# Antibody loop swaps against YozE

The target is the UPF0346 protein YozE: MKSFYHYLLKYRHPKPKDSISEFANQAYEDHSFPKTSTDYHEISSYLELNADYLHTMATFDEAWDQYESEVHGR

The starting antibody Fv, with each chain numbered sequentially: VH: EVQLVQSGAEVKKPGSSVKVSCKASGGSFRDSAFSWVRQAPGQGLEWMGGIIVILGTPNYAQKFQGRVTITADESTSTAYMELSSLRSEDTAVYYCARAQARGEDSFIWGQGTLVTVSS VL: NFMLTQPHSVSESPGKTVTISCTRSSGSIISNGVYWYQQRPGSAPTTVIYRGDSRPSGVPDRFSGSIDSSSNSASLTISGLKTEDEADYYCQSRDRSSNVYVFGGGTKLTVL

Every structure and effect on binding described here comes from computation, and none has been measured.

## The heavy loops and their light-chain neighbors

Trial 1, heavy Ser32Arg + heavy Ile52Thr, scores far below the starting design, which remains the parent, the design each trial builds on. Heavy Ser32 in CDR-H1 only grazes target Leu49, while heavy Ile52 in CDR-H2 rests against target Tyr46 and Asn50. The variant has no reliable pose, so crowding by arginine and lost hydrophobic packing are only possibilities.

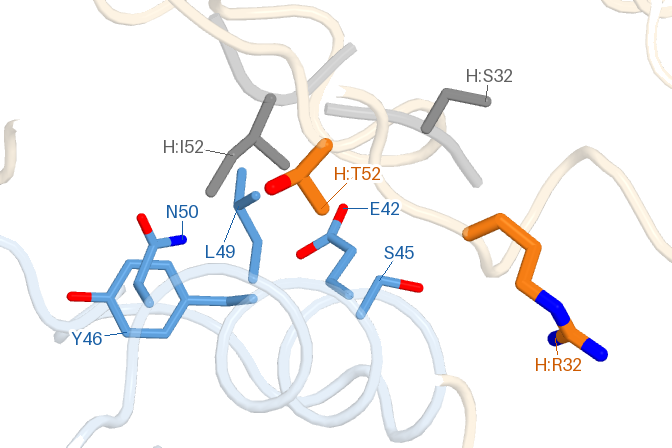
Heavy Ser32Arg + heavy Ile52Thr, with old side chains gray, new ones orange, and target residues including Tyr46, Leu49 and Asn50 blue. The close-ups each come from a single predicted structure, whose polar contacts are dashed; only those that persist from model to model count as bonds in the text.

In trial 2, heavy Ala99Lys + heavy Ala101Pro + heavy Arg102Gly + light Tyr101Arg scores about level with the parent and is not kept. In CDR-H3, glycine gives up arginine's hydrogen bonds to target Ser44 and Ser45 and its salt bridge to Glu48, though the backbone bond to Glu48 survives. Proline covers only target Glu48, where alanine also meets Ser45 and Leu49. Perhaps in compensation, the lysine packs against target Leu49 and bonds to its backbone. Light Arg101 preserves tyrosine's hydrogen bond to target Asn50.

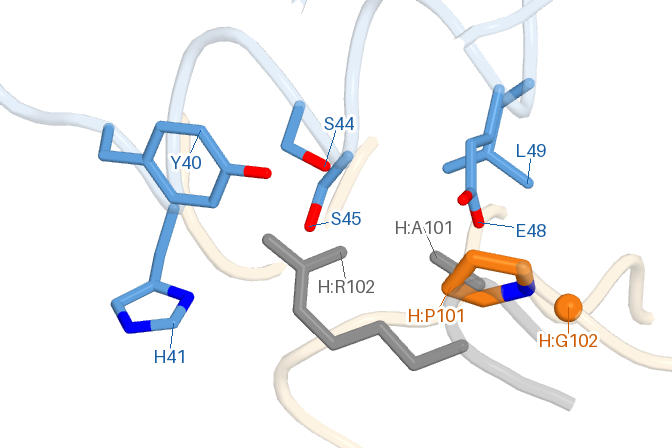
Heavy Ala101Pro + heavy Arg102Gly beside target Ser44, Ser45, Glu48 and Leu49.

Trial 3 combines heavy Ser28Thr + heavy Ala101Pro + heavy Asp105Ser + light Arg96Gly and is expected to hurt. Heavy Ser28 and Asp105 have no steady contacts to lose. Light Arg96 in CDR-L3, however, hydrogen-bonds to target Gln26, pairs with Asp52 and lies against Tyr53. Removing that side chain is a plausible cost, although the variant's placement is uncertain.

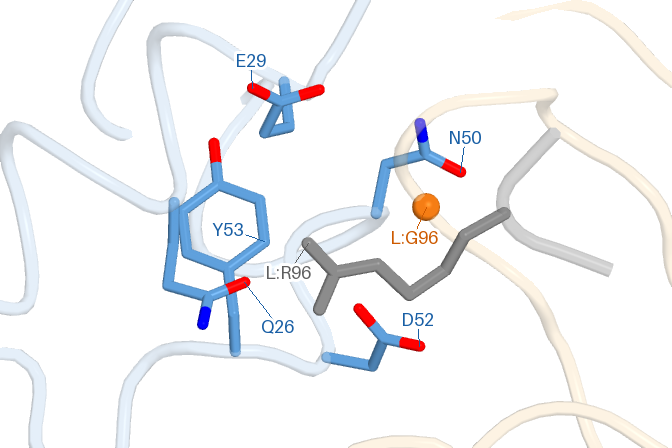
Light Arg96Gly laid onto the parent's pose, near target Gln26, Asp52 and Tyr53.

Heavy Arg102Gly + heavy Gly103Thr + light Ile30His + light Asn32Asp, trial 4, scores below the parent. The arginine's side-chain bonds vanish again, and the threonine finds no partner. In CDR-L1, histidine loses most of isoleucine's packing against target Asp52. Light Asp32 drops asparagine's hydrogen bond to the target Leu54 backbone and sets a negative charge against target Asp52, probably an unfavorable pairing.

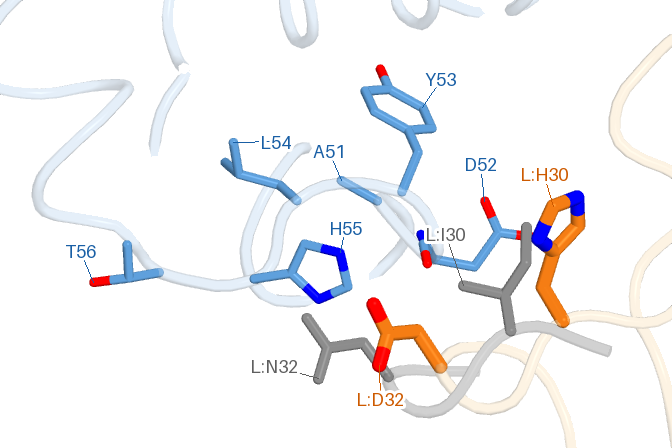
Light Ile30His + light Asn32Asp with target Asp52, Tyr53 and Leu54.

## Around target Tyr46, Asn50 and Asp52

Trial 5 makes heavy Ile52Met + light Gly33Tyr + light Arg94Gln + light Asn99Tyr and is expected to hurt badly. In the parent's CDR-L3, light Arg94 bonds to the target Asn50 backbone and forms a salt bridge with Asp52, while light Asn99 hydrogen-bonds to target Ser32 and Asn50. Light Gly33 sits just within reach of target Asp52. The tyrosines may be too bulky here, but no dependable structure confirms it.

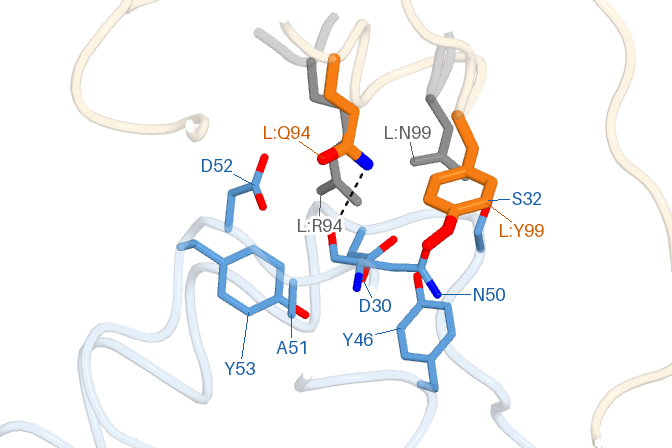
Light Arg94Gln + light Asn99Tyr near target Ser32, Asn50 and Asp52.

With light Arg94Met + light Tyr101Val, trial 6 is expected to make little difference, and the parent stays. Methionine trades arginine's polar bonds for packing against target Asn50, and valine loses tyrosine's hydrogen bond to that residue. This suggests that the salt bridge to target Asp52 is dispensable here, perhaps because another long, flexible side chain fills the space.

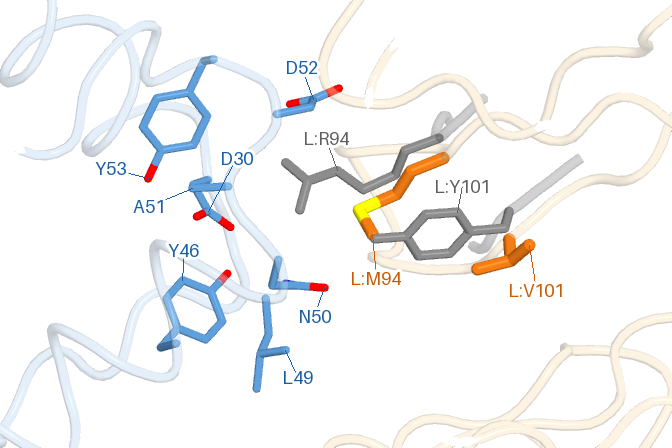
Light Arg94Met + light Tyr101Val facing target Leu49, Asn50 and Asp52.

Trial 7, heavy Arg30Leu + heavy Leu55Glu, scores below the parent. Heavy Arg30 merely brushes target His41, whereas heavy Leu55 in CDR-H2 lies against target Glu42 and Tyr46. The new pose is unresolved, but glutamate would replace a hydrophobic contact with a charge likely to repel target Glu42.

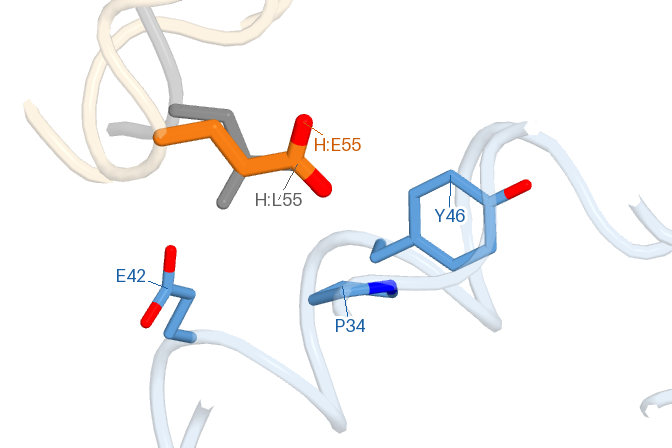
Heavy Leu55Glu beside target Pro34, Glu42 and Tyr46.

In trial 8, heavy Ser32Ile + light Arg94Thr scores far below the parent. The complex cannot be modelled with confidence. Threonine may be too short either to make arginine's bonds to target Asn50 and Asp52 or to pack as methionine does. Enlarging heavy Ser32 near target Leu49 could also contribute.

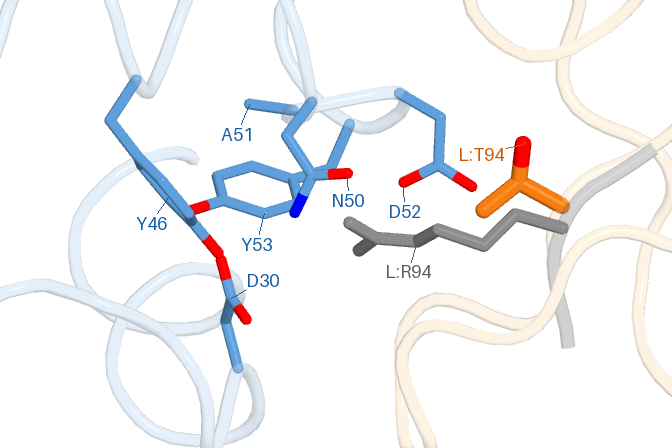
Light Arg94Thr overlaid on the parent's pose, with target Asn50 and Asp52.

Heavy Ser28Thr + heavy Ala101Pro + heavy Gly103Arg + light Arg96Asn, trial 9, is expected to hurt greatly. Asparagine probably cannot span target Gln26, Asp52 and Tyr53 as light Arg96 does. Heavy Gly103 makes no lasting contact, but replacing it close to a new proline might distort CDR-H3. Without a trustworthy pose, both ideas remain guesses.

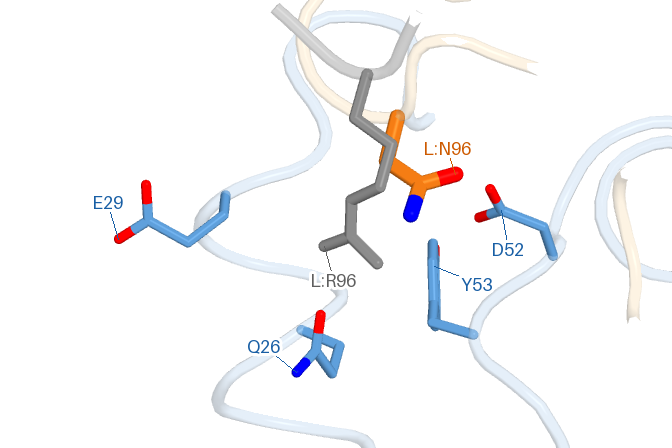
Light Arg96Asn placed on the parent's pose, beside target Gln26, Asp52 and Tyr53.

Trial 10 pairs heavy Ala101Pro + light Arg96Gly and scores below the parent. Its geometry is uncertain, but glycine has no side chain to lay against target Tyr53. Since the proline is tolerated in trial 2, suspicion leans toward the glycine, though neither swap is tested alone.

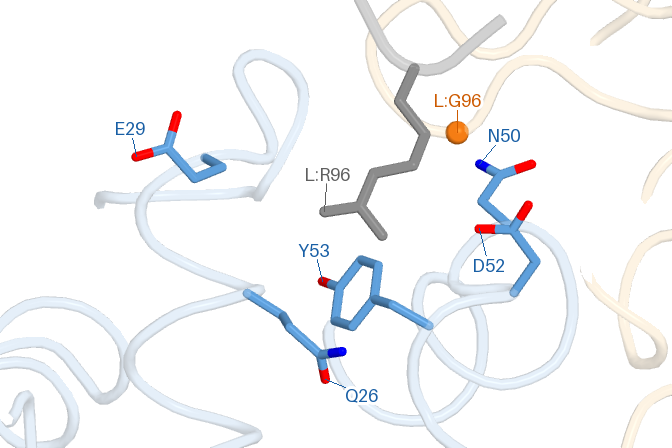
Light Arg96Gly with target Gln26, Glu29, Asp52 and Tyr53.

Trial 11, heavy Ala33Val + light Asn99Thr, scores far below the parent. Heavy Ala33 in CDR-H1 touches target Leu49, and light Asn99 bonds to target Ser32 and Asn50. Both replacements branch close to the backbone, which may fit these sites poorly, but no firm pose shows what changes.

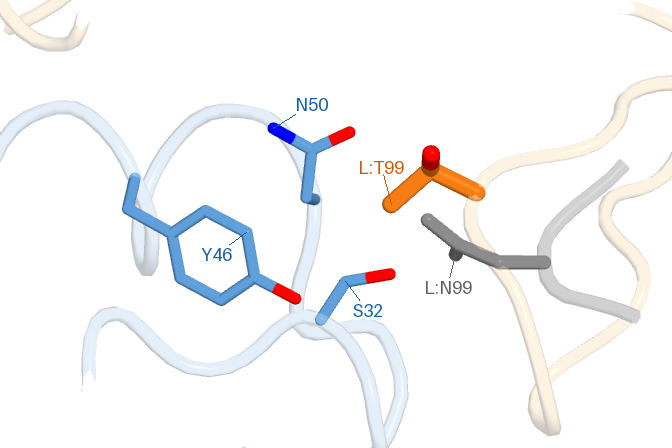
Light Asn99Thr near target Ser32, Tyr46 and Asn50.

## The edges of the site and target Leu49

In trial 12, heavy Asp105Lys + light Arg96Ile scores above the parent and replaces it. Isoleucine gives up arginine's hydrogen bond and salt bridge but packs against target Asp30, Asp52 and Tyr53, so covering this surface may matter more than charge. In CDR-H3, lysine only just reaches target Glu48, yet turning a negative charge positive should suit that acidic neighborhood. Either swap could account for the gain.

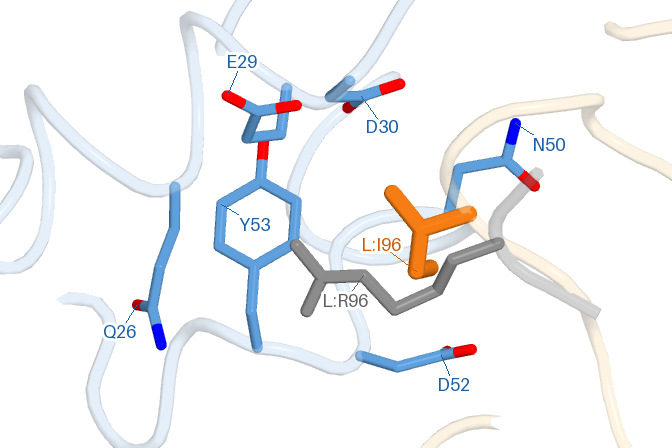
Light Arg96Ile alongside target Asp30, Asp52 and Tyr53.

Heavy Leu55Ile + heavy Ser106Ala, trial 13, is expected to help and is carried forward. Isoleucine keeps leucine's packing against target Glu42 and Tyr46 and also reaches Pro34. Heavy position 106 has no steady contact before or after. A better hydrophobic fit is the visible explanation, though alanine could act indirectly on CDR-H3.

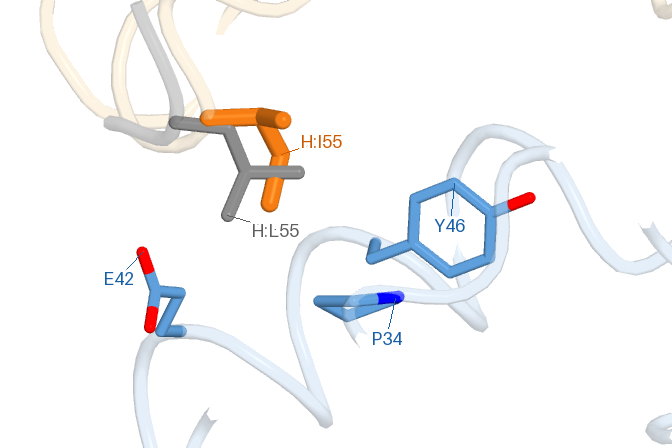
Heavy Leu55Ile with target Pro34, Glu42 and Tyr46.

Trial 14 combines heavy Ala33Tyr + heavy Gln100Val + light Asn99Ser + light Tyr101Leu and scores above the parent, so all four swaps are kept. Heavy Tyr33 offers target Leu49 a larger surface than alanine, while heavy Val100, like glutamine, hardly meets it. Light Ser99 retains the hydrogen bonds to target Ser32 and Asn50. Light Tyr101 by now only skims target Leu49 and Asn50, so little is lost when leucine makes no steady contact.

Elsewhere, light Ser97 gains a backbone-to-backbone hydrogen bond with target His31, light Arg94 adds packing against target Asp52, and heavy Ile54 loses touch with target His41. The benefit may come from this wider resettling.

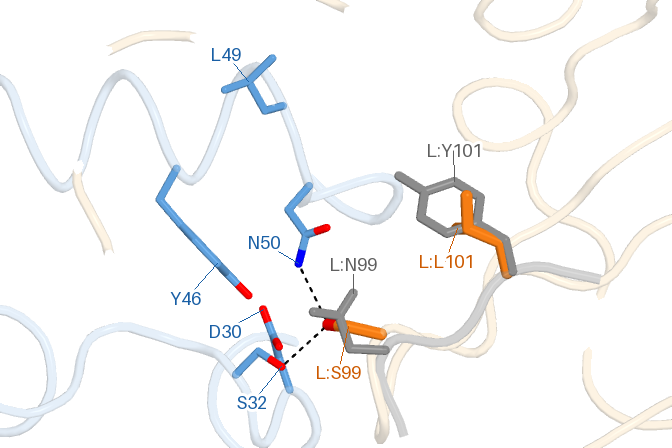
Light Asn99Ser + light Tyr101Leu near target Ser32, Leu49 and Asn50.

## Along the target from His41 to Leu54

Trial 15, heavy Asp31Glu + heavy Ala99Val + light Ile30Thr + light Arg94Asn, scores far below the new parent. Light Arg94 at this point bonds to the target Leu49 and Asn50 backbones and the Asn50 side chain, and pairs with Asp52. Asparagine reaches only target Asp52, without the salt bridge. Heavy Glu31 keeps a bond to target Ser45 but loses His41, and light Thr30 largely lets go of target Asp52. New packing between heavy Val99 and target Leu49 apparently cannot compensate.

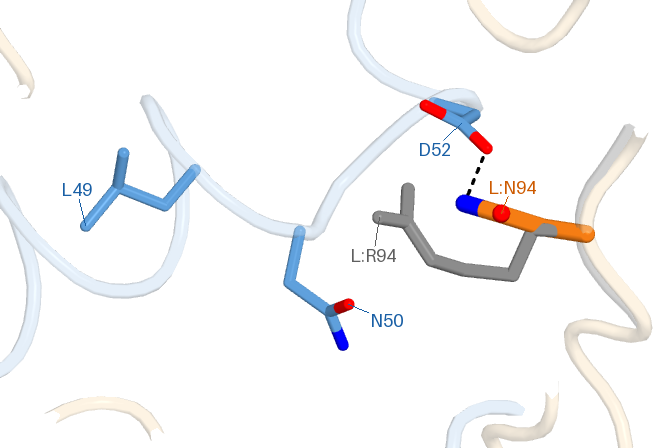
Light Arg94Asn beside target Leu49, Asn50 and Asp52.

Heavy Ile54Asp + heavy Ile55Ser + heavy Arg102Thr + light Arg94Asn, trial 16, is expected to hurt severely. It removes the CDR-H2 isoleucines that lie against target Glu42, putting an acid in place of one, and takes away the arginines paired with target Glu48 and Asp52. Any of these could matter, and no reliable pose separates them.

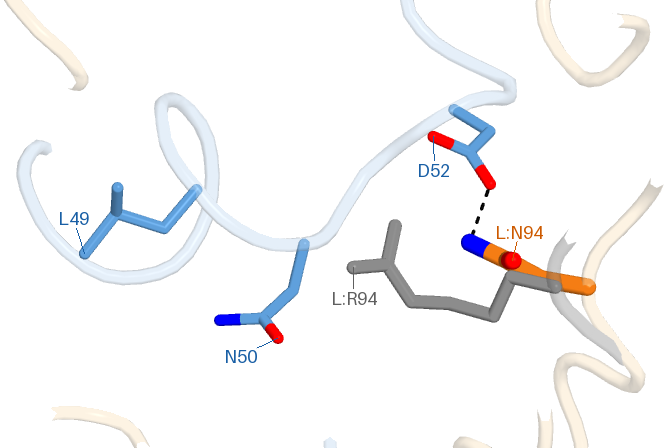
Light Arg94Asn in this variant, with target Leu49, Asn50 and Asp52.

In trial 17, light Asn32Pro + light Arg94Leu scores far below the parent. The binding mode is unclear. Proline cannot supply asparagine's hydrogen bond to the target Leu54 backbone and may bend CDR-L1. Leucine cannot make arginine's polar bonds around target Asn50, and its branched shape may fit less well than methionine does in the earlier background.

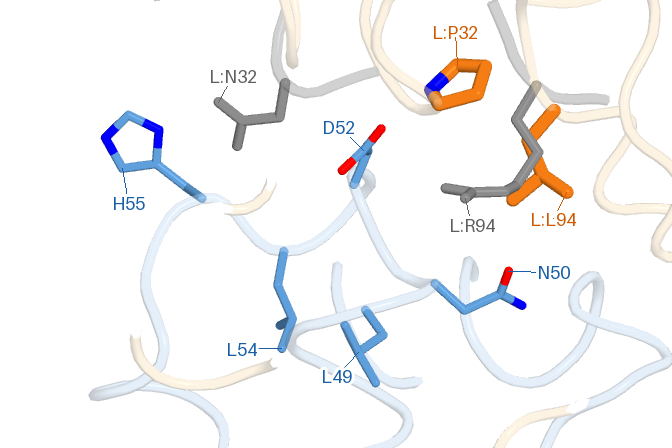
Light Asn32Pro + light Arg94Leu near target Asn50, Asp52 and Leu54.

Trial 18 makes heavy Ala101Leu + light Gly33Asn and is expected to hurt a great deal. Heavy Ala101 nestles among target Ser45, Glu48 and Leu49 on a helix, and light Gly33 grazes target Asp52. Both swaps add bulk, so crowding is a reasonable inference, though the variant cannot be placed with confidence.

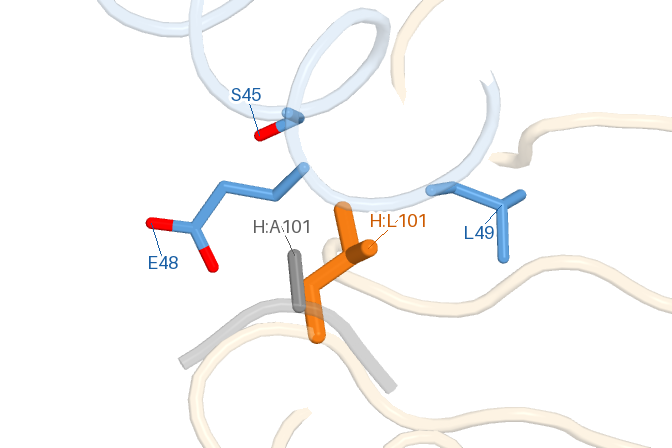
Heavy Ala101Leu facing target Ser45, Glu48 and Leu49.

## The whole interface

The best design comes from trial 14 and scores far above the start. It carries heavy Ala33Tyr + Leu55Ile + Gln100Val + Asp105Lys + Ser106Ala and light Arg96Ile + Asn99Ser + Tyr101Leu.

Its sequence is: VH: EVQLVQSGAEVKKPGSSVKVSCKASGGSFRDSYFSWVRQAPGQGLEWMGGIIVIIGTPNYAQKFQGRVTITADESTSTAYMELSSLRSEDTAVYYCARAVARGEKAFIWGQGTLVTVSS VL: NFMLTQPHSVSESPGKTVTISCTRSSGSIISNGVYWYQQRPGSAPTTVIYRGDSRPSGVPDRFSGSIDSSSNSASLTISGLKTEDEADYYCQSRDISSSVLVFGGGTKLTVL

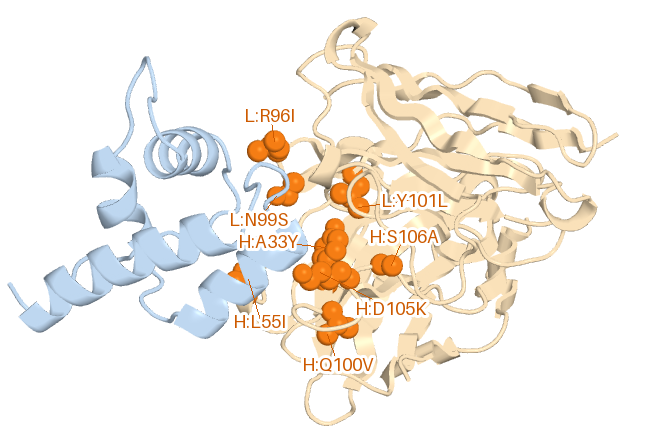
The final complex, with the target pale blue, the binder pale orange and side chains that differ from the start as orange spheres.

In this confidently modelled complex, the predictions favor hydrophobic cover: heavy Tyr33 and Ile52 over target Leu49, heavy Ile52 and Ile55 over target Tyr46, heavy Ile54 against target Glu42, and light Ile96 against target Tyr53.

They also favor long, basic side chains at target Glu48, which forms salt bridges with heavy Arg102 and Lys105, and at target Asp52, which pairs with light Arg94. Each arginine can be lost without a net cost in one combination, so charge is probably only part of their value. Compact polar residues supply further hydrogen bonds: heavy Asp31 to target His41 and Ser45, light Asn32 to the target Leu54 backbone, and light Ser99 to target Ser32 and Asn50.

Because the swaps all come in groups, the warnings are inferences. The predictions favor keeping heavy positions 32 and 101 and light position 33 small, and avoiding new acids beside target Glu42 or Asp52, short or branched residues at light 94, and glycine or asparagine at light 96.